How does an antibody grip a patch that is greasy in the middle and acidic at its edges? That was the problem posed by D-alanine--poly(phosphoribitol) ligase subunit 2 from Solirubrobacterales, whose site mixes leucines, isoleucines, valines and a phenylalanine with serine and carboxylates. All the structures were computed, and each effect on binding was judged from a modelled interface, never measured.

The target sequence: MSGPQALEPIVGDLIREAIQVDVPAVDTDLIETGLLDSLALVTLITELEREFGFQLPLDDFDVERFRTVERIAAFVAEHRPEAEGSAA

The starting antibody Fv: VH: QVQLVQSGAEVKKPGSSVKVSCKASGGSFKASLIGWVRQAPGQGLEWVGSVFLVIDQTNYARKFQGRVTITADKSSNIAYMELTSLRFEDTAVYYCARDDFLRMLLGRPDAEDGPDVWGQGTTVTVSS VL: QSALTQPPSASGSPGQSVTISCTGTYNDEGYWEFLSWYQQHAGKVPKLMIFEANKRPSGVPDRFSGSKSGNTASLTVSGLQAEDEADYYCSSLEISDEHWVFGGGTKLTVL

Modelled complex:
């Protein structure tokens, strides 16, 4: 598994550690299920920035990118600093 | 630059309802907290309720719970506050305010949208 | 009785400093991180002067300053000017339930 799918387990573990939520599936909607309220969202953003070394572009914030583990993983893959070890 | 323009003044009878609108222009609406604050004649500021548009989370002051509904239309950038079962003491100026809530919670300096933006206020008079 | 208590009035002469207090009594567990101060001239819309207890929005003069100690926040207006005559409100936002509370207001008179 390469690209964003490789980040999904890492994002899931981060959510469990940061906001004490065990997400059942990578496509579970964190907002519609009530797993992600305002405080949890802020905590999650802070931990994602710390773990992956980027700063969230708040001017163009789109909550749809944060609804699920798989969407968060894709967002992180797009915005983190260029990863070392990408296979040619 | 962000502006909030509210609907016009309303005169209502006791027991009726009012719905005040708040249209945002010139800025991001979807990432905002939209709060409603009222001020009765000669009185201070009183929070009515809010909606955090990022996650569509509403919160109402306990005093208004059951009588207020706050909604938004993200496609038109309009927030609404509806207050039902109007009483004489509901006579007030009703303000909407937009808050850069996500930036504030994250502790980010110098938001591009600037500080709070308030609408011009909507006078609601409850009279028989 | 209110969660945020302010004196009803304050006064000072031009050039002096005036401090307005805001004391929490209910639900004040040290969560003053989102404490704000608003200025309201008669008949006007409130204007944010201080946020997060001690930060100034762009365009607010540095003679307006805020501080917090324990469950009391203070707004200090130094170098008092005639245009500072207004009502001043503290407010706080409780993160856990997102309740937005206002103090009763302080009428500042410039003598």
């Amino acid at each position: 598994m390469s690209g964003p799918q490789a980040l999904e387990p890492i994002v899931g573990d981060l959510i469990r550690e940061a906001i004490q939520v065990d997400v059942p599936a990578v496509d579970t909607d964190l907002i519609e299920t009530g797993l992600l309220d305002s405080l949890a969202l802020v905590t999650l953003i802070t931990e994602l920035e710390r773990e992956f070394g980027f700063q969230l572009p708040l001017d163009d914030f789109d909550v749809e990118r944060f609804r699920t583990v798989e969407r968060i993983a894709a967002f992180v893959a797009e915005h983190r600093p260029e990863a070392e070890g990408s296979a040619a | 630059q962000v502006q909030l323009v509210q609907s016009g003044a309303e005169v209502k009878k006791p027991g009726s309802s009012v719905k005040v609108s708040c249209k945002a222009s010139g800025g991001s609406f979807k990432a905002s907290l939209i709060g409603w604050v009222r001020q009765a004649p000669g009185q201070g500021l009183e929070w009515v309720g809010s909606v955090f548009l990022v996650i569509d989370q509403t919160n109402y002051a306990r005093k208004f719970q059951g009588r207020v509904t706050i909604t938004a239309d993200k496609s038109s950038n309009i927030a609404y506050m509806e207050l039902t079962s109007l009483r004489f003491e509901d006579t007030a100026v009703y303000y909407c305010a937009r808050d850069d809530f996500l930036r504030m919670l994250l502790g980010r300096p110098d938001a591009e949208d600037g500080p709070d933006v308030w609408g011009q206020g909507t006078t609601v008079t409850v009279s028989s | 009785q209110s969660a945020l208590t302010q004196p009803p009035s304050a006064s000072g002469s031009p050039g002096q400093s005036v401090t307005i207090s805001c004391t929490g009594t209910y639900n004040d567990e040290g969560y003053w991180e989102f404490l704000s101060w608003y200025q309201q001239h008669a008949g006007k819309v409130p204007k944010l002067m201080i946020f997060e207890a001690n930060k100034r929005p762009s365009g607010v003069p540095d003679r307006f300053s805020g501080s917090k100690s324990g469950n009391t926040a203070s707004l200090t207006v130094s170098g008092l000017q005639a245009e500072d005559e207004a009502d001043y409100y503290c407010s706080s936002l409780e993160i856990s339930d997102e309740h937005w509370v206002f103090g009763g207001g302080t009428k500042l008179t410039v003598l």

Numbering runs sequentially along each chain. Antibody residues carry HC or LC, for heavy or light chain, and the rest belong to the target. At the outset, CDR-H2 lay against Ile31, Asp37, Ser38, Phe61 and Val63. CDR-H3 covered Val42, Ile45 and Leu58 and formed salt bridges to Glu49 and Asp59, while LC Glu98 hydrogen-bonded to Ser38. Each variant was built on the incumbent, the best design so far, and compared with it.

## Variant 1

With HC isoleucine 55 changed to threonine, the predicted interaction was essentially undisturbed. The isoleucine had packed against Ile31, Asp37 and Ser38, whereas the smaller, more polar threonine kept only Asp37. HC Arg108 also let go of Gln55 and the Leu56 backbone. These losses carried no evident cost, and the starting design remained the incumbent.

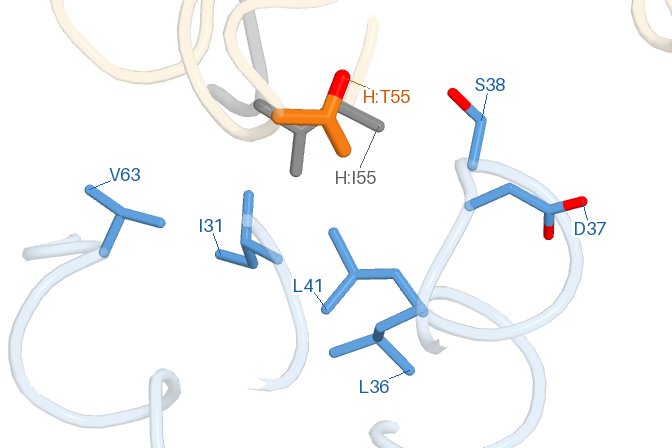
HC isoleucine 55 (gray) to threonine (orange), with target residues in blue, including Ile31, Asp37 and Ser38. The close-ups each come from a single predicted structure, whose polar contacts are dashed; a bond that most other predictions lack is treated as absent in the text.

## Variant 2

HC glutamate 112 to serine was tried, and modelled binding held steady. Neither side chain made lasting contact with the target, so this CDR-H3 charge seemed dispensable. The mutation was not kept.

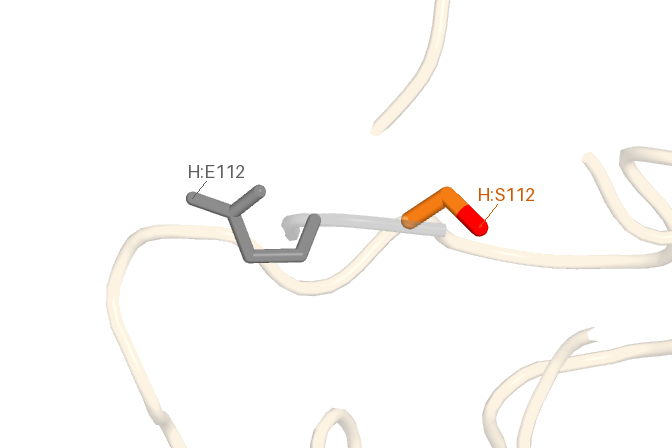
HC glutamate 112 to serine, with the old binder laid onto the new pose and no target residue near enough to draw.

## Variant 3

When HC alanine 31 went to isoleucine, valine 54 to leucine and isoleucine 55 to leucine, predicted binding went up. HC Ile31 reached Phe61, which the alanine had not. HC Leu54 kept Phe61 and Val63 and added Leu41, while HC Leu55 held Ile31 and Asp37 but lost Ser38. CDR-H3 gave up some contact with Leu56, Leu58 and Phe61.

Fuller hydrophobic coverage plausibly outweighed those losses, though no single mutation could be credited. All three entered the new incumbent.

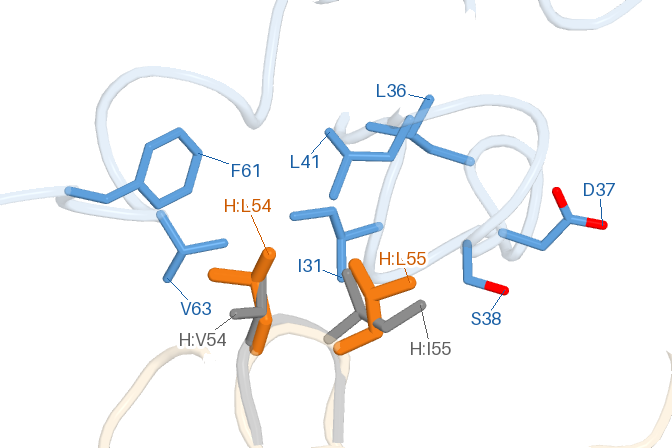
HC valine 54 to leucine and isoleucine 55 to leucine, beside target Ile31, Asp37, Leu41, Phe61 and Val63.

## Variant 4

HC phenylalanine 52 to tyrosine, phenylalanine 101 to tyrosine and arginine 108 to methionine were computed together, and the outcome was negative for binding. HC Tyr52 still packed on Ser38, and HC Tyr101 still only grazed it. HC Met108 lay against Leu58 but could not replace the arginine's salt bridge to Glu49. That lost charge pair was the most visible suspect, although it was not tested alone. The incumbent stood.

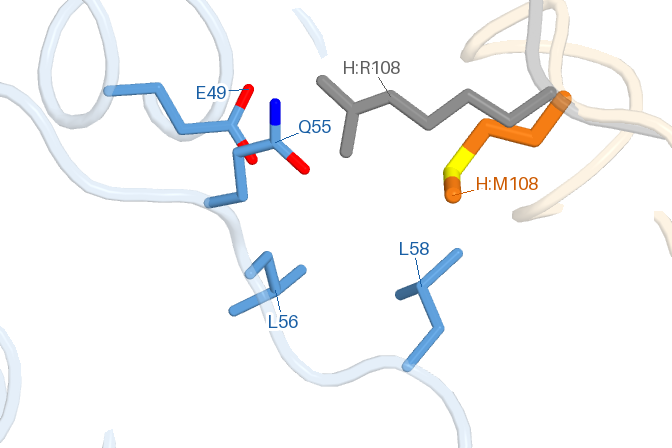
HC arginine 108 to methionine, near target Glu49, Gln55, Leu56 and Leu58.

## Variant 5

With HC phenylalanine 101 to tyrosine as the sole mutation, the predicted interaction was reinforced. Both rings merely brushed Ser38, so the contacts did not explain the gain. The tyrosine joined the incumbent, and its success alone suggested that the previous setback came from HC position 52, 108 or both.

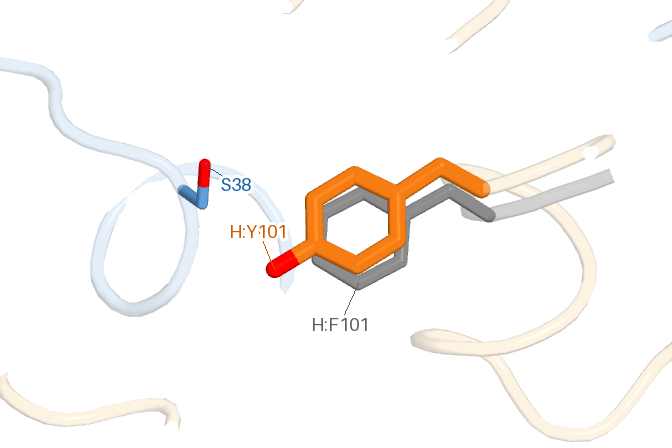
HC phenylalanine 101 to tyrosine, next to target Ser38.

## Variant 6

HC proline 115 to phenylalanine was tried, and modelled binding rose. Neither residue touched the target steadily, but the interface shifted. HC Gln57 gained hydrogen bonds to Ser38 and its backbone, and HC Leu55 regained packing there. Meanwhile, HC Leu54 and HC Leu55 lost Leu41, and HC Leu102 lost Leu58.

Replacing a rigid proline may have let the loops settle differently, an indirect effect at best. This variant became the incumbent.

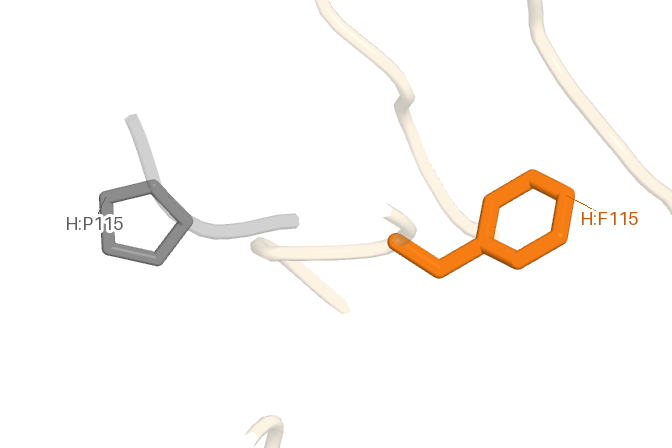
HC proline 115 to phenylalanine, with the old binder laid onto the new pose and no target residue close enough to show.

## Variant 7

When HC phenylalanine 52 went to methionine, leucine 102 to glutamate and arginine 108 to histidine, predicted binding fell sharply. The complex could no longer be modelled with confidence, leaving no new contacts to read.

In the incumbent, HC Phe52 packed on Ser38, HC Leu102 covered Leu41 and Ile45, and HC Arg108 paired with Glu49. Glutamate would put charge against hydrocarbon, and histidine is short and mostly neutral, but the blame could not be divided. All three were discarded.

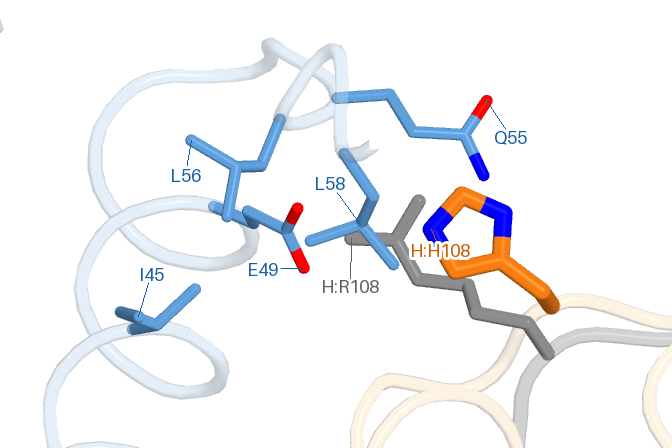
HC arginine 108 to histidine, with target Ile45, Glu49, Gln55, Leu56 and Leu58.

## Variant 8

Computed against the incumbent, HC leucine 54 to phenylalanine was negative for binding. The ring kept the leucine's contacts with Phe61 and Val63 and added Leu41 and Phe66, while HC Phe52 also reached Leu41. More contact thus brought no benefit, perhaps because a rigid ring fitted this space less comfortably. The leucine stayed.

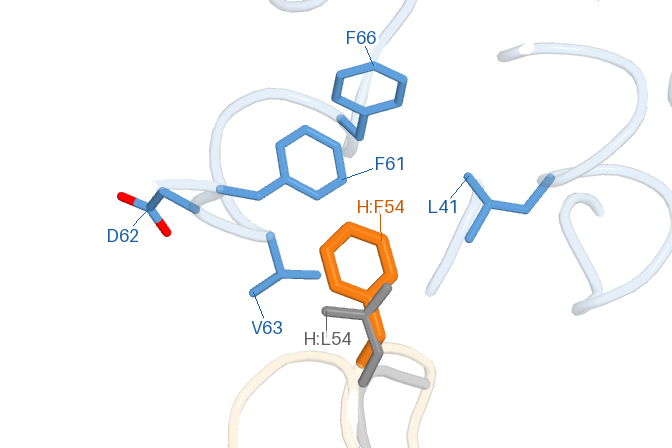
HC leucine 54 to phenylalanine, among target Leu41, Phe61, Val63 and Phe66.

## Variant 9

With HC leucine 105 changed to arginine, the predicted interaction was undermined. Both side chains packed on Val42, and HC Leu102 recovered Leu58. The arginine gained no salt bridge, however, so it probably paid for bringing a charge up to a nonpolar surface. It was set aside.

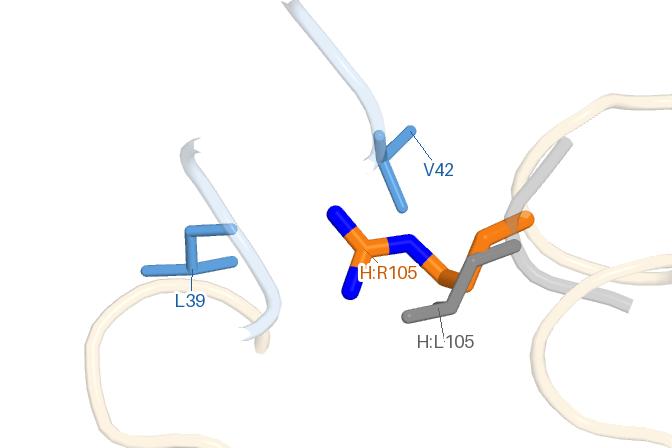
HC leucine 105 to arginine, beside target Leu39 and Val42.

## Variant 10

LC glutamate 98 to serine was tried, and modelled binding dropped steeply. The glutamate had hydrogen-bonded to Ser38 and packed on Leu39, whereas the serine scarcely reached Ser38. HC Gln57 also lost one of its bonds to Ser38, though HC Leu55 picked up Leu41. Serine was apparently too short to sustain this polar network, and the incumbent was retained.

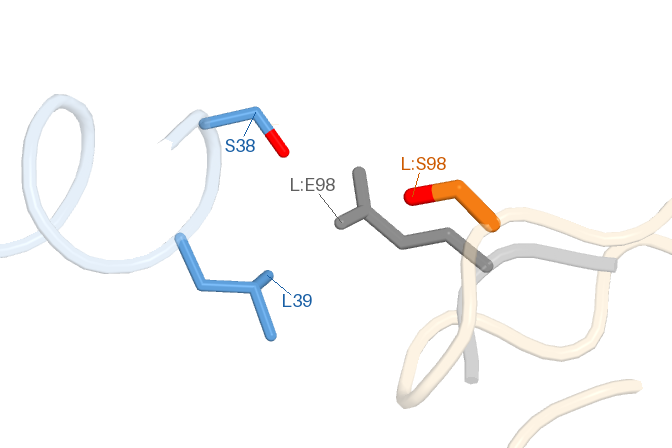
LC glutamate 98 to serine, facing target Ser38 and Leu39.

## Variant 11

When HC serine 28 went to lysine, lysine 30 to tyrosine and leucine 54 to glutamate, predicted binding went down. HC position 28 remained out of contact. HC Tyr30 skimmed Leu58, Asp59 and Phe61, where the lysine had skimmed Asp60 and Phe61. HC Glu54 kept Phe61 but lost Val63. A carboxylate on that hydrophobic patch was the likeliest cause, though it was not isolated. None of the three was kept.

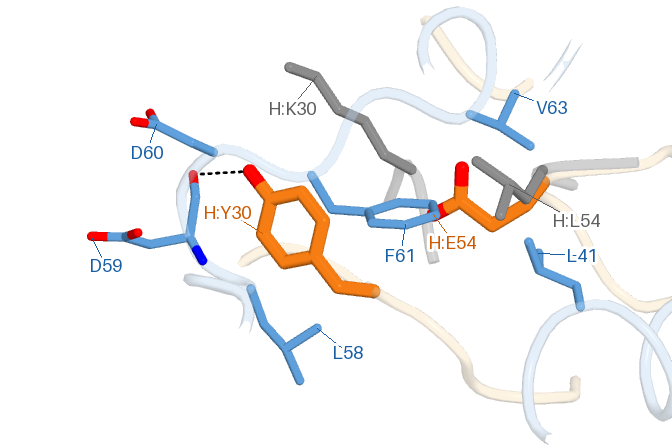
HC leucine 54 to glutamate and lysine 30 to tyrosine, near target Leu58, Asp59, Asp60, Phe61 and Val63.

## Variant 12

HC leucine 55 to tyrosine was computed next, and the outcome was strongly negative for binding. The tyrosine retained Ile31, Asp37 and Ser38, added Leu41 and hydrogen-bonded to the Leu36 backbone. Yet HC Gln57 lost its bond to the Ser38 backbone, and HC Leu102 lost Ile45.

Since the smaller threonine had been tolerated earlier, bulk seemed the problem, with the ring perhaps displacing neighboring contacts. The incumbent kept its leucine.

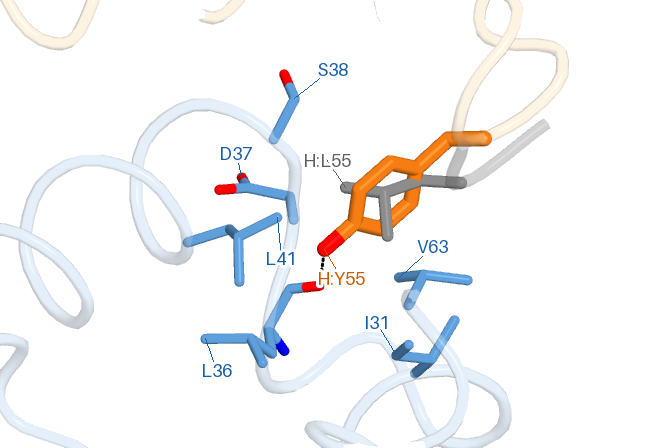
HC leucine 55 to tyrosine, among target Ile31, Leu36, Asp37, Ser38 and Leu41.

## Variant 13

With HC leucine 106 cut back to alanine, the predicted interaction was severely weakened. The leucine had spanned Val42, Ile45 and Leu58, while the alanine made only glancing contact with Val42 and Leu58. HC Leu102 traded Ile45 for Leu58 and Phe61, HC Leu105 reached Leu39, and HC Ile31 lost Phe61. This rearrangement apparently could not make up for the missing hydrophobic bulk, and the mutation was dropped.

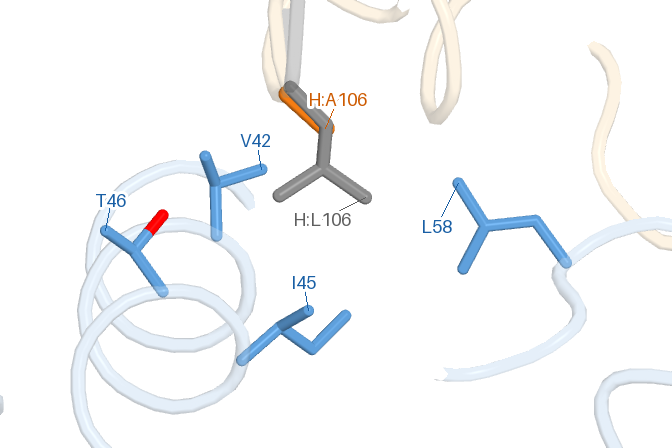
HC leucine 106 to alanine, against target Val42, Ile45, Thr46 and Leu58.

## Variant 14

HC glutamine 57 to threonine, HC arginine 103 to lysine and LC isoleucine 95 to valine were tried together, and modelled binding dropped a long way. HC Lys103 preserved both the Leu58 packing and the Asp59 salt bridge. HC Thr57, however, lost the glutamine's hydrogen bonds to Ser38. LC Val95 hardly reached Leu39, where the isoleucine had packed, and LC Glu98 lost Leu39 too. HC Leu55 gained Leu41.

The shortened side chains around Ser38 and Leu39 looked responsible, but this remained an inference. The incumbent was unchanged.

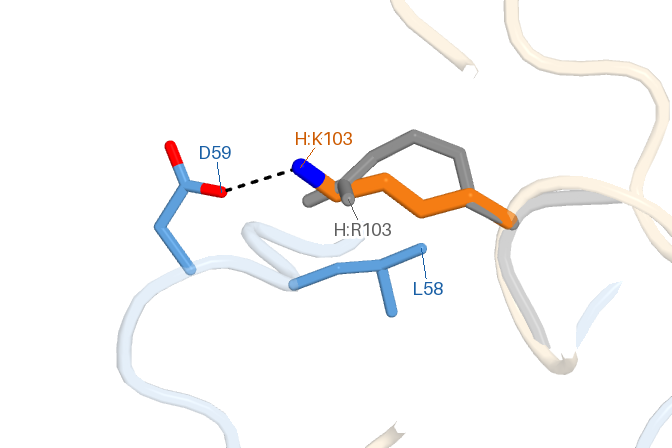
HC arginine 103 to lysine, beside target Leu58 and Asp59.

## Variant 15

When LC glutamate 98 went to threonine, predicted binding went down sharply. Like serine, threonine only grazed Ser38, giving up both the hydrogen bond and the Leu39 packing. A short hydroxyl side chain seemingly could not replace a long one tipped with a carboxylate, so the glutamate stayed.

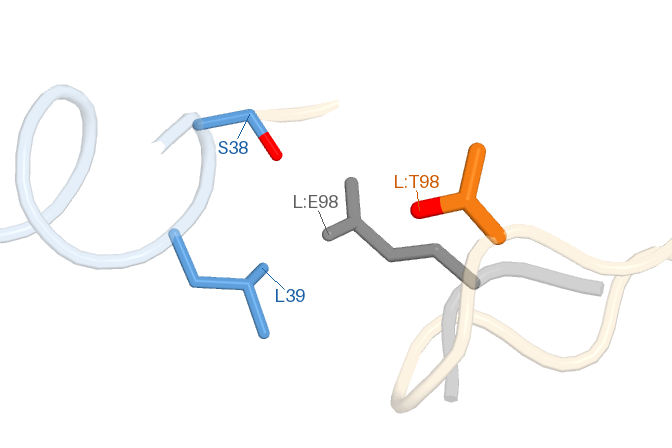
LC glutamate 98 to threonine, facing target Ser38 and Leu39.

## Variant 16

Computed against the incumbent, HC lysine 30 to serine was flat for binding. The lysine had only brushed Asp60 and Phe61, and the serine brushed Phe61 alone. A positive charge near an acid, without a salt bridge, appeared to contribute little. The mutation was not adopted.

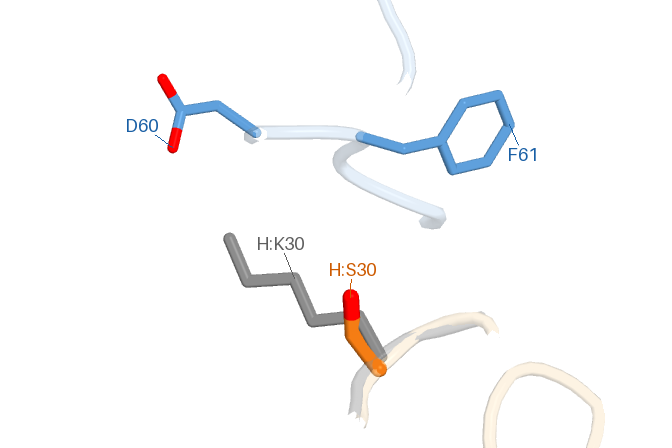
HC lysine 30 to serine, near target Asp60 and Phe61.

## The final design

The best design overall was variant 6, which had a confidently modelled interface and far better predicted binding than the start. It carried HC alanine 31 to isoleucine, valine 54 to leucine, isoleucine 55 to leucine, phenylalanine 101 to tyrosine and proline 115 to phenylalanine.

Its sequence: VH: QVQLVQSGAEVKKPGSSVKVSCKASGGSFKISLIGWVRQAPGQGLEWVGSVFLLLDQTNYARKFQGRVTITADKSSNIAYMELTSLRFEDTAVYYCARDDYLRMLLGRPDAEDGFDVWGQGTTVTVSS VL: QSALTQPPSASGSPGQSVTISCTGTYNDEGYWEFLSWYQQHAGKVPKLMIFEANKRPSGVPDRFSGSKSGNTASLTVSGLQAEDEADYYCSSLEISDEHWVFGGGTKLTVL

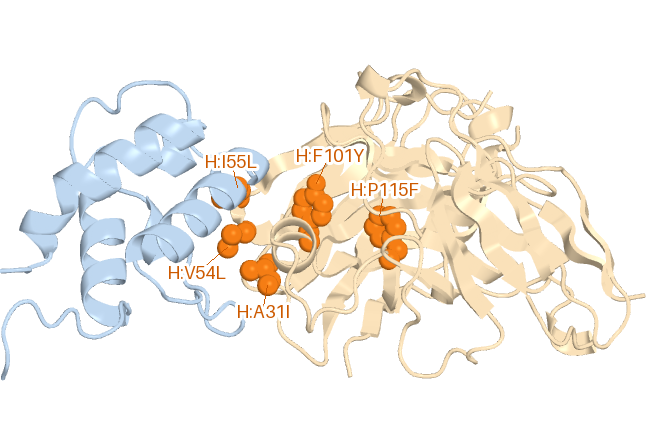
The whole final complex, with the target pale blue, the binder pale orange and side chains differing from the start as orange spheres.

## What this target asked for

The predictions favored medium-sized aliphatic side chains over the hydrophobic center. HC Leu106 spanned Val42, Ile45 and Leu58, flanked by HC Leu102 and HC Leu105, while HC Ile31 and HC Leu54 covered Phe61. Shrinking HC 106, charging HC 105 or putting rings at HC 54 or 55 was disfavored, even when contacts multiplied.

Around Ser38 and Leu39, they favored reach, above all the hydrogen bond from LC Glu98, which neither serine nor threonine replaced. HC Gln57 and LC Ile95 appeared to help there, and HC Arg103 and HC Arg108 answered Asp59 and Glu49, though those four were only ever changed in combinations.

Finally, the predictions favored HC Tyr101 and HC Phe115, two choices that direct contacts with the target would not have suggested.